Substitutions in a nanobody against a bacterial DUF2188 domain-containing protein

The surface covered by this nanobody, on a bacterial DUF2188 domain-containing protein, took in the amino terminus, neighboring strands with a connecting turn, and the end of a helix. The structures were modeled, so every effect on binding is a prediction rather than a measurement.

The target sequence was: MARKVYWVKPDTDQWKVEHNNVALSRHNTKSAAVDAGTKVAKDNQPSQLRVMKENGTFDYEYTYGDDPFPPKG

The starting nanobody, numbered sequentially rather than by an antibody scheme, was: EVQLVESGGGLVQAGGSLRLSCAASGFTFSKYEMGWYRQAPGKQRVVVASILKSGLAGYPDSVKGRFTISRDNAKNTVYLQMNSLKPEDTAVYYCAKDNDNSDDFSHWGQGTQVTVSS

At the outset, binder E33 in CDR1 hydrogen-bonded to target H19, CDR2 lay against target A23, L24, V40 and N44, and CDR3 reached target A2, K4 and V5. Every substitution was made in the binder.

The first variant, D98N, changed a CDR3 aspartate that formed a salt bridge with target K4. Scoring of the model placed it above the start, making it the running best. N98 only grazed target K4, H19 and N20, and other binder residues lost contacts with target M1, A2 and H19. These contacts did not explain the gain.

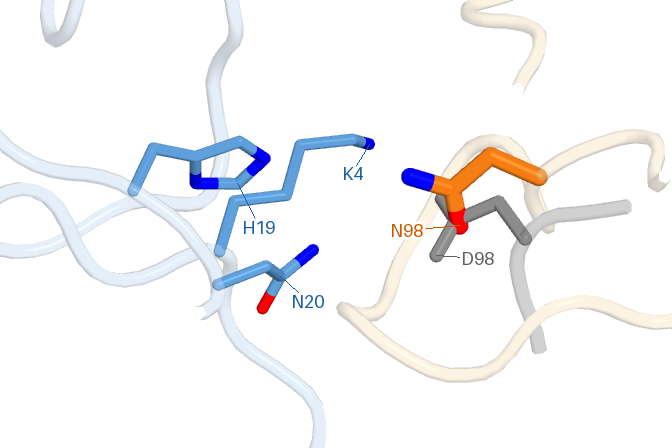
D98N with target K4, H19 and N20, showing the old side chain in gray, the new one in orange and target residues in blue. Throughout, dashed lines are the polar contacts of just the one model drawn; only those that persist from model to model count as bonds in the text.

K53R replaced a CDR2 lysine that brushed target D43 and N44. Our calculations indicated that it strongly disfavored complex formation. No reliable pose emerged. Since the charge was preserved, arginine's broader tip may have fitted poorly at the helix end.

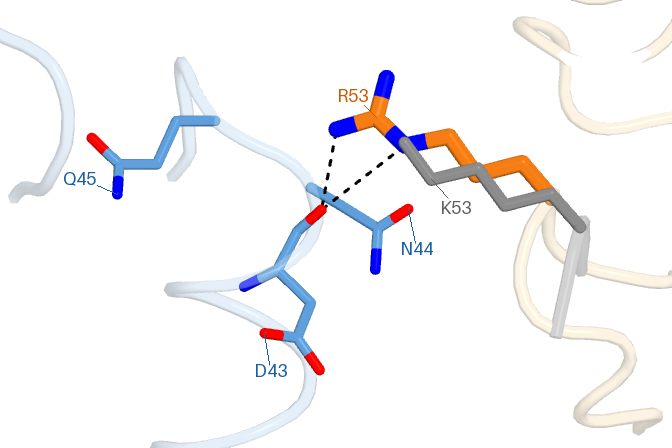
K53R with target D43, N44 and Q45.

A57G removed a methyl group from a CDR2 residue lightly touching target A23 and L24. It was expected to raise affinity and joined D98N in the running best. Local contacts were unchanged, but binder N99 and S102 gained backbone hydrogen bonds to target K4, and binder N101 met target P46. Glycine's flexibility may have let the nanobody settle differently.

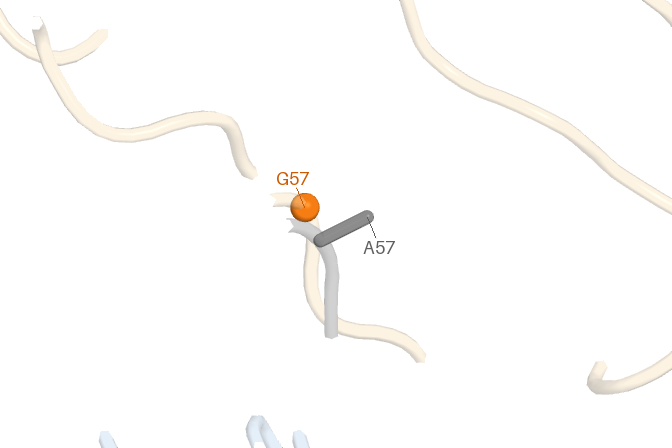
A57G, with no target residue near enough to draw.

E33A/G57L/F105V changed the glutamate bonded to target H19 and N20, the new glycine, and a CDR3 phenylalanine skimming target N20. Scoring put the modeled variant far below the running best. It could not be placed with confidence. Lost hydrogen bonds or added bulk at 57 might have been responsible, but neither was isolated.

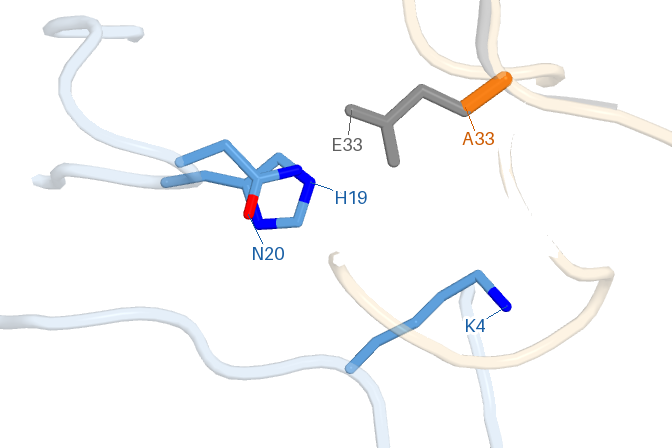
E33A, overlaid on the earlier pose, with target K4, H19 and N20.

S50I/G58L/D103K altered two small CDR2 residues near target V22, plus a CDR3 aspartate that rested on target K4 and hydrogen-bonded to target N20 and the V5 backbone. By our calculations, it heavily disfavored the complex. No dependable arrangement was found. A lysine beside target K4 could have been repelled, and the larger CDR2 residues could have crowded the strand.

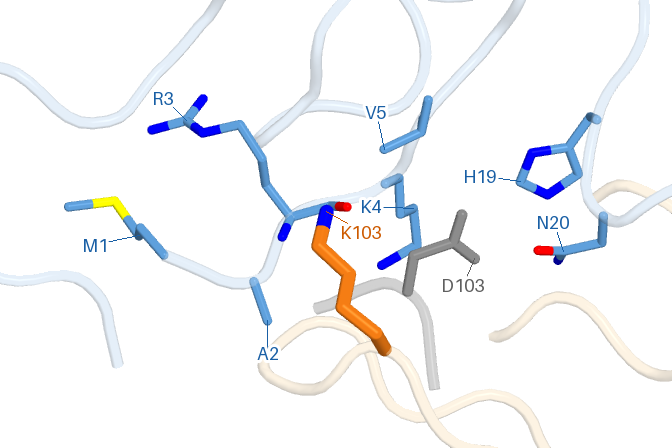
D103K, overlaid on the earlier pose, with target M1 through V5, H19 and N20.

S50Y alone replaced the serine that grazed target V22. It was expected to lower affinity sharply. The pose was uncertain, perhaps because a large ring was hard to accommodate without rearranging the interface.

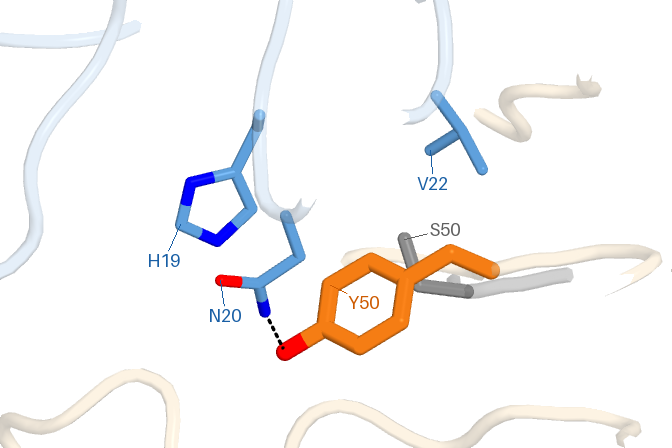
S50Y with target H19, N20 and V22.

G58Q added a side chain where glycine skirted target V22, A23 and L24. The prediction placed it well below the running best. No convincing complex formed, suggesting that this close approach to the strand left little room.

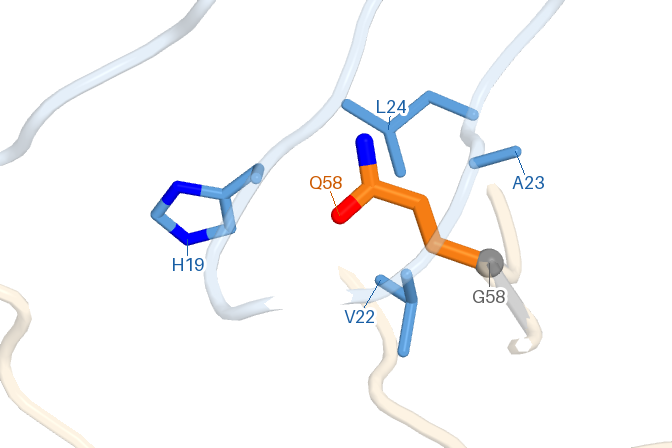
G58Q, overlaid on the earlier pose, with target H19, V22, A23 and L24.

S50F/Y59M/D103T changed the serine near target V22, a CDR2 tyrosine paired backbone to backbone with target A23, and the aspartate bonded to target V5 and N20. Our calculations indicated that it disfavored complex formation. F50 nestled against target H19, V22 and L24, so a ring could fit in this setting, but M59 lost the backbone bond and T103 held no lasting contact. The added packing apparently did not repay the lost polar bonds.

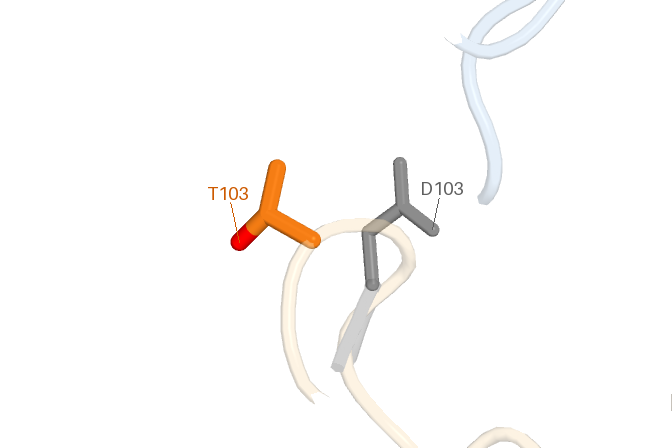
D103T, with the old binder overlaid on the new pose and no target residue near enough to draw.

D103Y changed only that aspartate, with its hold on target K4, V5 and N20. Affinity was expected to fall. Tyrosine leaned on target V5 without the hydrogen bonds, and neighboring CDR3 residues let go of target K4 and P46. The short carboxylate probably helped position the loop.

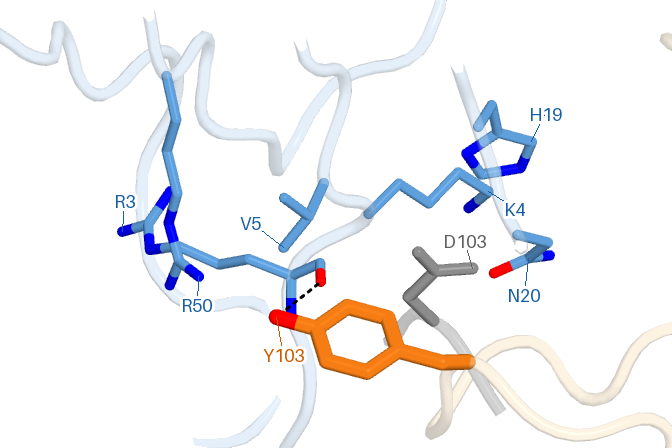
D103Y with target R3, K4, V5, H19, N20 and R50.

Y32H/N98D/S102D replaced a CDR1 tyrosine with no stable contact, the asparagine grazing target H19 and N20, and a serine touching target A2 and bonded to K4. Scoring of the model placed it far above the running best, and all three were carried forward alongside A57G. H32 rested on target M1, both D98 and binder E33 formed salt bridges with target K4, and D102 merely brushed target A2. Binder L52 also gained packing against target Y6 and N44. Extra negative charge plausibly suited the basic amino terminus, but no single substitution earned the credit, especially as removing the charge at 98 had helped earlier.

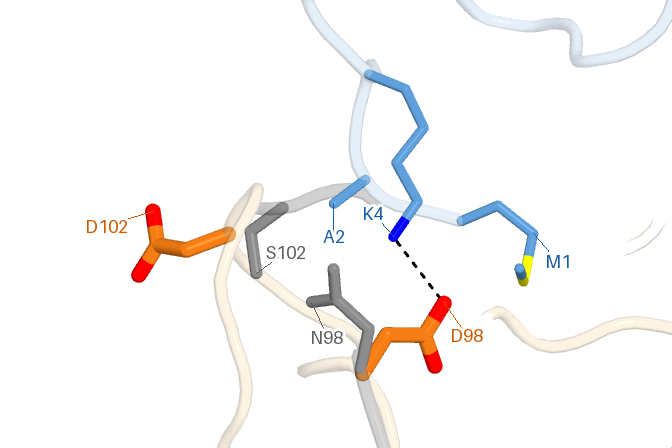
S102D and N98D, with the old binder overlaid on the new pose, beside target M1, A2 and K4.

H32Y/G57A/D104E reverted the histidine on target M1 and the glycine near target A23 and L24, and lengthened a CDR3 aspartate bordering target N20. Our calculations indicated that it strongly disfavored the complex. No trustworthy pose remained. Losing glycine fitted the earlier A57G result, although the other changes could also have contributed.

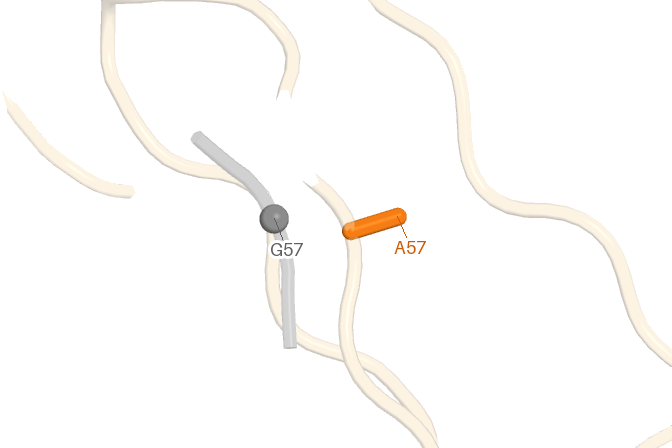
G57A, with no target residue near enough to draw.

E33Q neutralized the glutamate that bridged to target K4 and both packed against and hydrogen-bonded to target H19. It was expected to reduce affinity greatly. Glutamine kept the hydrogen bond but lost the salt bridge, and packing elsewhere on target N21 and L24 slipped. With the shape nearly unchanged, charge was the likely difference.

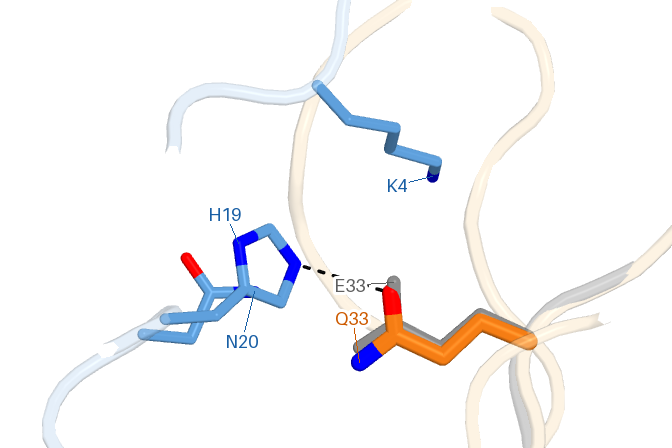
E33Q with target K4, H19 and N20.

Y59L exchanged the tyrosine whose backbone paired with target A23. Scoring put the modeled variant below the running best. Leucine only skimmed target V22 and A23, losing the bond as methionine had. The ring may have held the backbone in position for pairing.

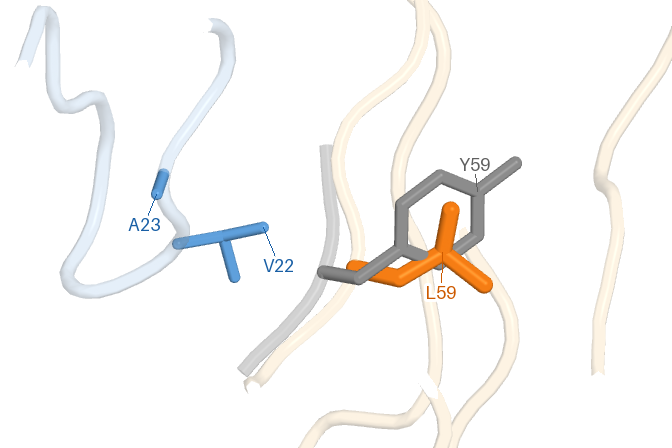
Y59L with target V22 and A23.

E33W/G57T/N101G changed the glutamate engaging target K4 and H19, the glycine near target A23 and L24, and a CDR3 asparagine grazing target A2. Complex formation was calculated to be much less favorable. The model gave no reliable placement. Lost charge and a stiffer CDR2 were both plausible causes.

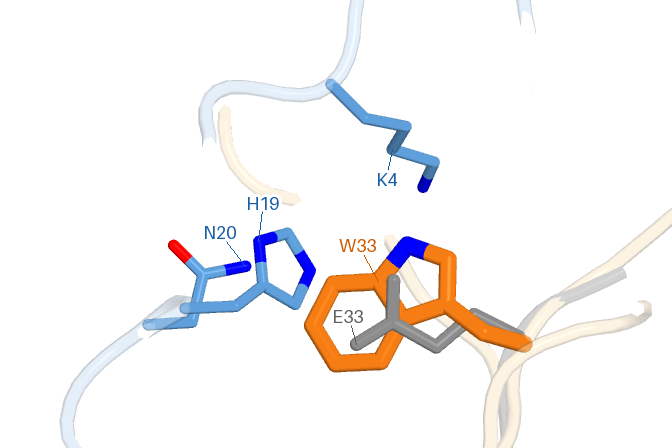
E33W, overlaid on the earlier pose, with target K4, H19 and N20.

E33I/G58N/Y59L replaced the same glutamate, the glycine alongside target V22 through L24, and the tyrosine paired with target A23. A steep drop in affinity was expected. No pose was credible, which was consistent with each position having fared worse when changed alone.

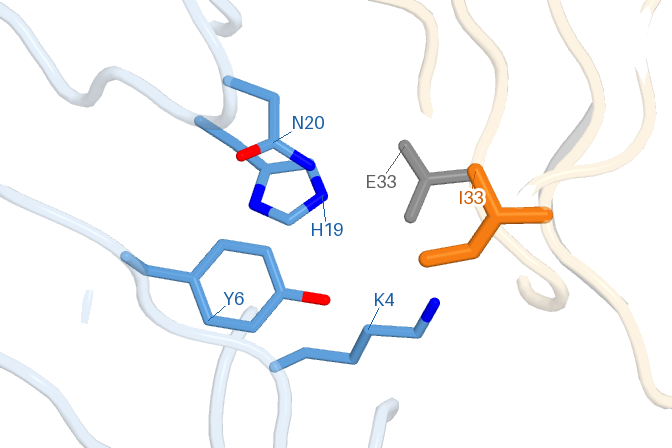
E33I, overlaid on the earlier pose, with target K4, Y6, H19 and N20.

K53H/L56F/D104R altered a lysine now resting on target N44 and bonded to the Q45 backbone, a leucine against target L24 and V40, and the aspartate near target N20. The prediction ranked it far below the running best. Without a dependable pose, a lost hydrogen bond, crowding and charge reversal could not be told apart.

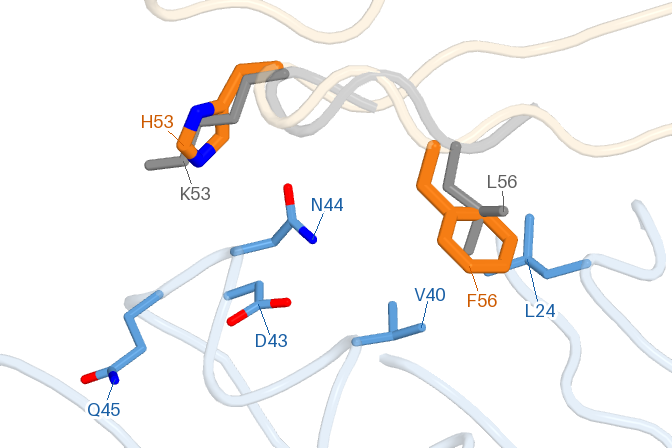
K53H and L56F with target L24, V40, D43, N44 and Q45.

D103F put a nonpolar ring in place of the aspartate contacting target K4, V5 and N20. Our calculations indicated that it strongly disfavored binding. Phenylalanine only brushed target N20, and binder E33 lost its salt bridge to target K4. As with tyrosine, a ring seemed unable to replace the aspartate's hydrogen bonds.

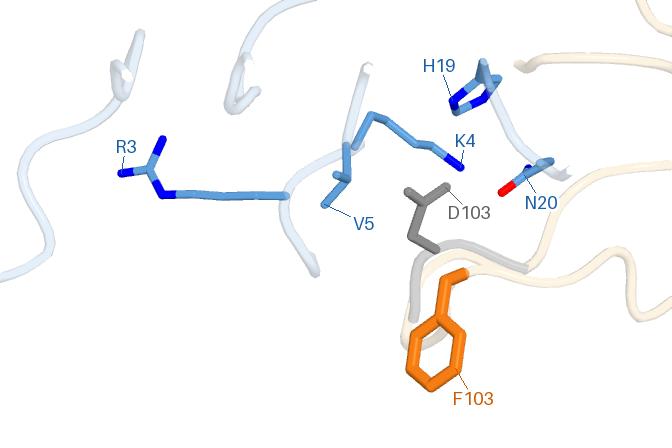
D103F with target R3, K4, V5, H19 and N20.

D104F replaced the adjacent aspartate, in glancing contact with target N20. It was expected to lower affinity substantially. F104 found no steady partner, and binder L52 left target L24, although binder D103 gained a salt bridge to target K4. The contacts did not account for so large a loss; loop shape or overall charge may have mattered.

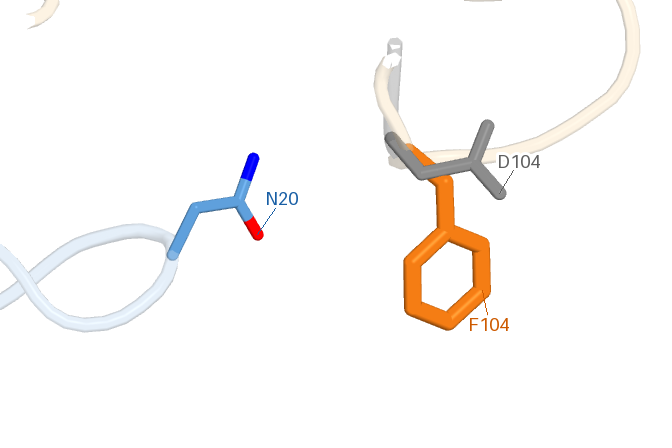
D104F with target N20.

N99I changed a CDR3 asparagine that lightly touched target A2. Scoring of the model placed it far below the running best. I99 packed against target N20 and made a backbone hydrogen bond to it, but other binder residues lost packing on target M1, Y6 and N21. The local gain probably came with a shift that cost more elsewhere.

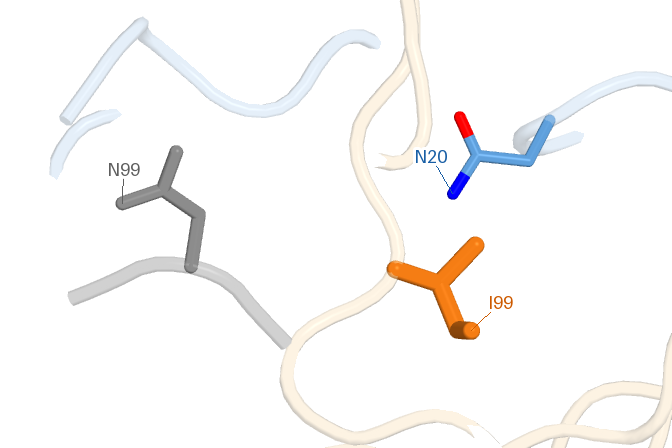
N99I, with the old binder overlaid on the new pose, beside target N20.

The overall best design carried Y32H/A57G/S102D, with position 98 back at aspartate. It was predicted to bind far better than the start, and its interface was modeled with confidence.

Its sequence was: EVQLVESGGGLVQAGGSLRLSCAASGFTFSKHEMGWYRQAPGKQRVVVASILKSGLGGYPDSVKGRFTISRDNAKNTVYLQMNSLKPEDTAVYYCAKDNDNDDDFSHWGQGTQVTVSS

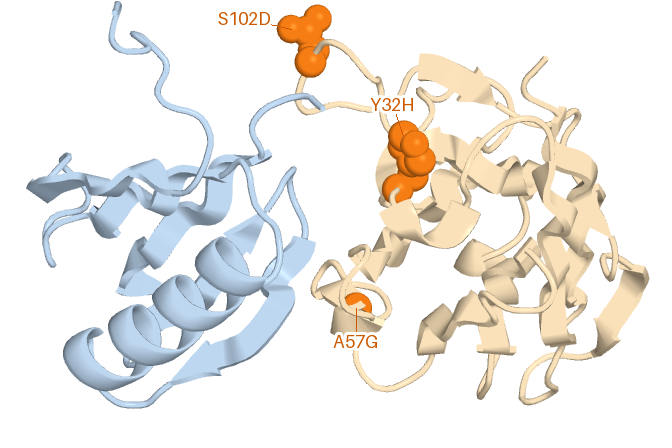
The whole final complex, with the target in pale blue, the binder in pale orange and side chains that differ from the start as orange spheres.

Taken together, the predictions favored an acidic binder surface around target K4, with E33 and D98 forming salt bridges and D103 bonding to target V5 and N20. The case for E33 and D103 was clearest, while the value of D98 depended on its surroundings, and H32 and D102 were supported only in combination with it. D104 and N99 were best left alone despite their faint contacts.

Along the target's strand and helix, the models favored glycines at binder 57 and 58, a small serine at 50, tyrosine at 59 for backbone pairing, and lysine at 53. Binder V47, L52 and L56 supplied nonpolar packing, and S54 hydrogen-bonded to target N44. The changes to avoid, by these predictions, were removing the acids at 33, 103 or 104, enlarging the small CDR2 residues, and adding a hydrophobic contact at the expense of the surrounding interface.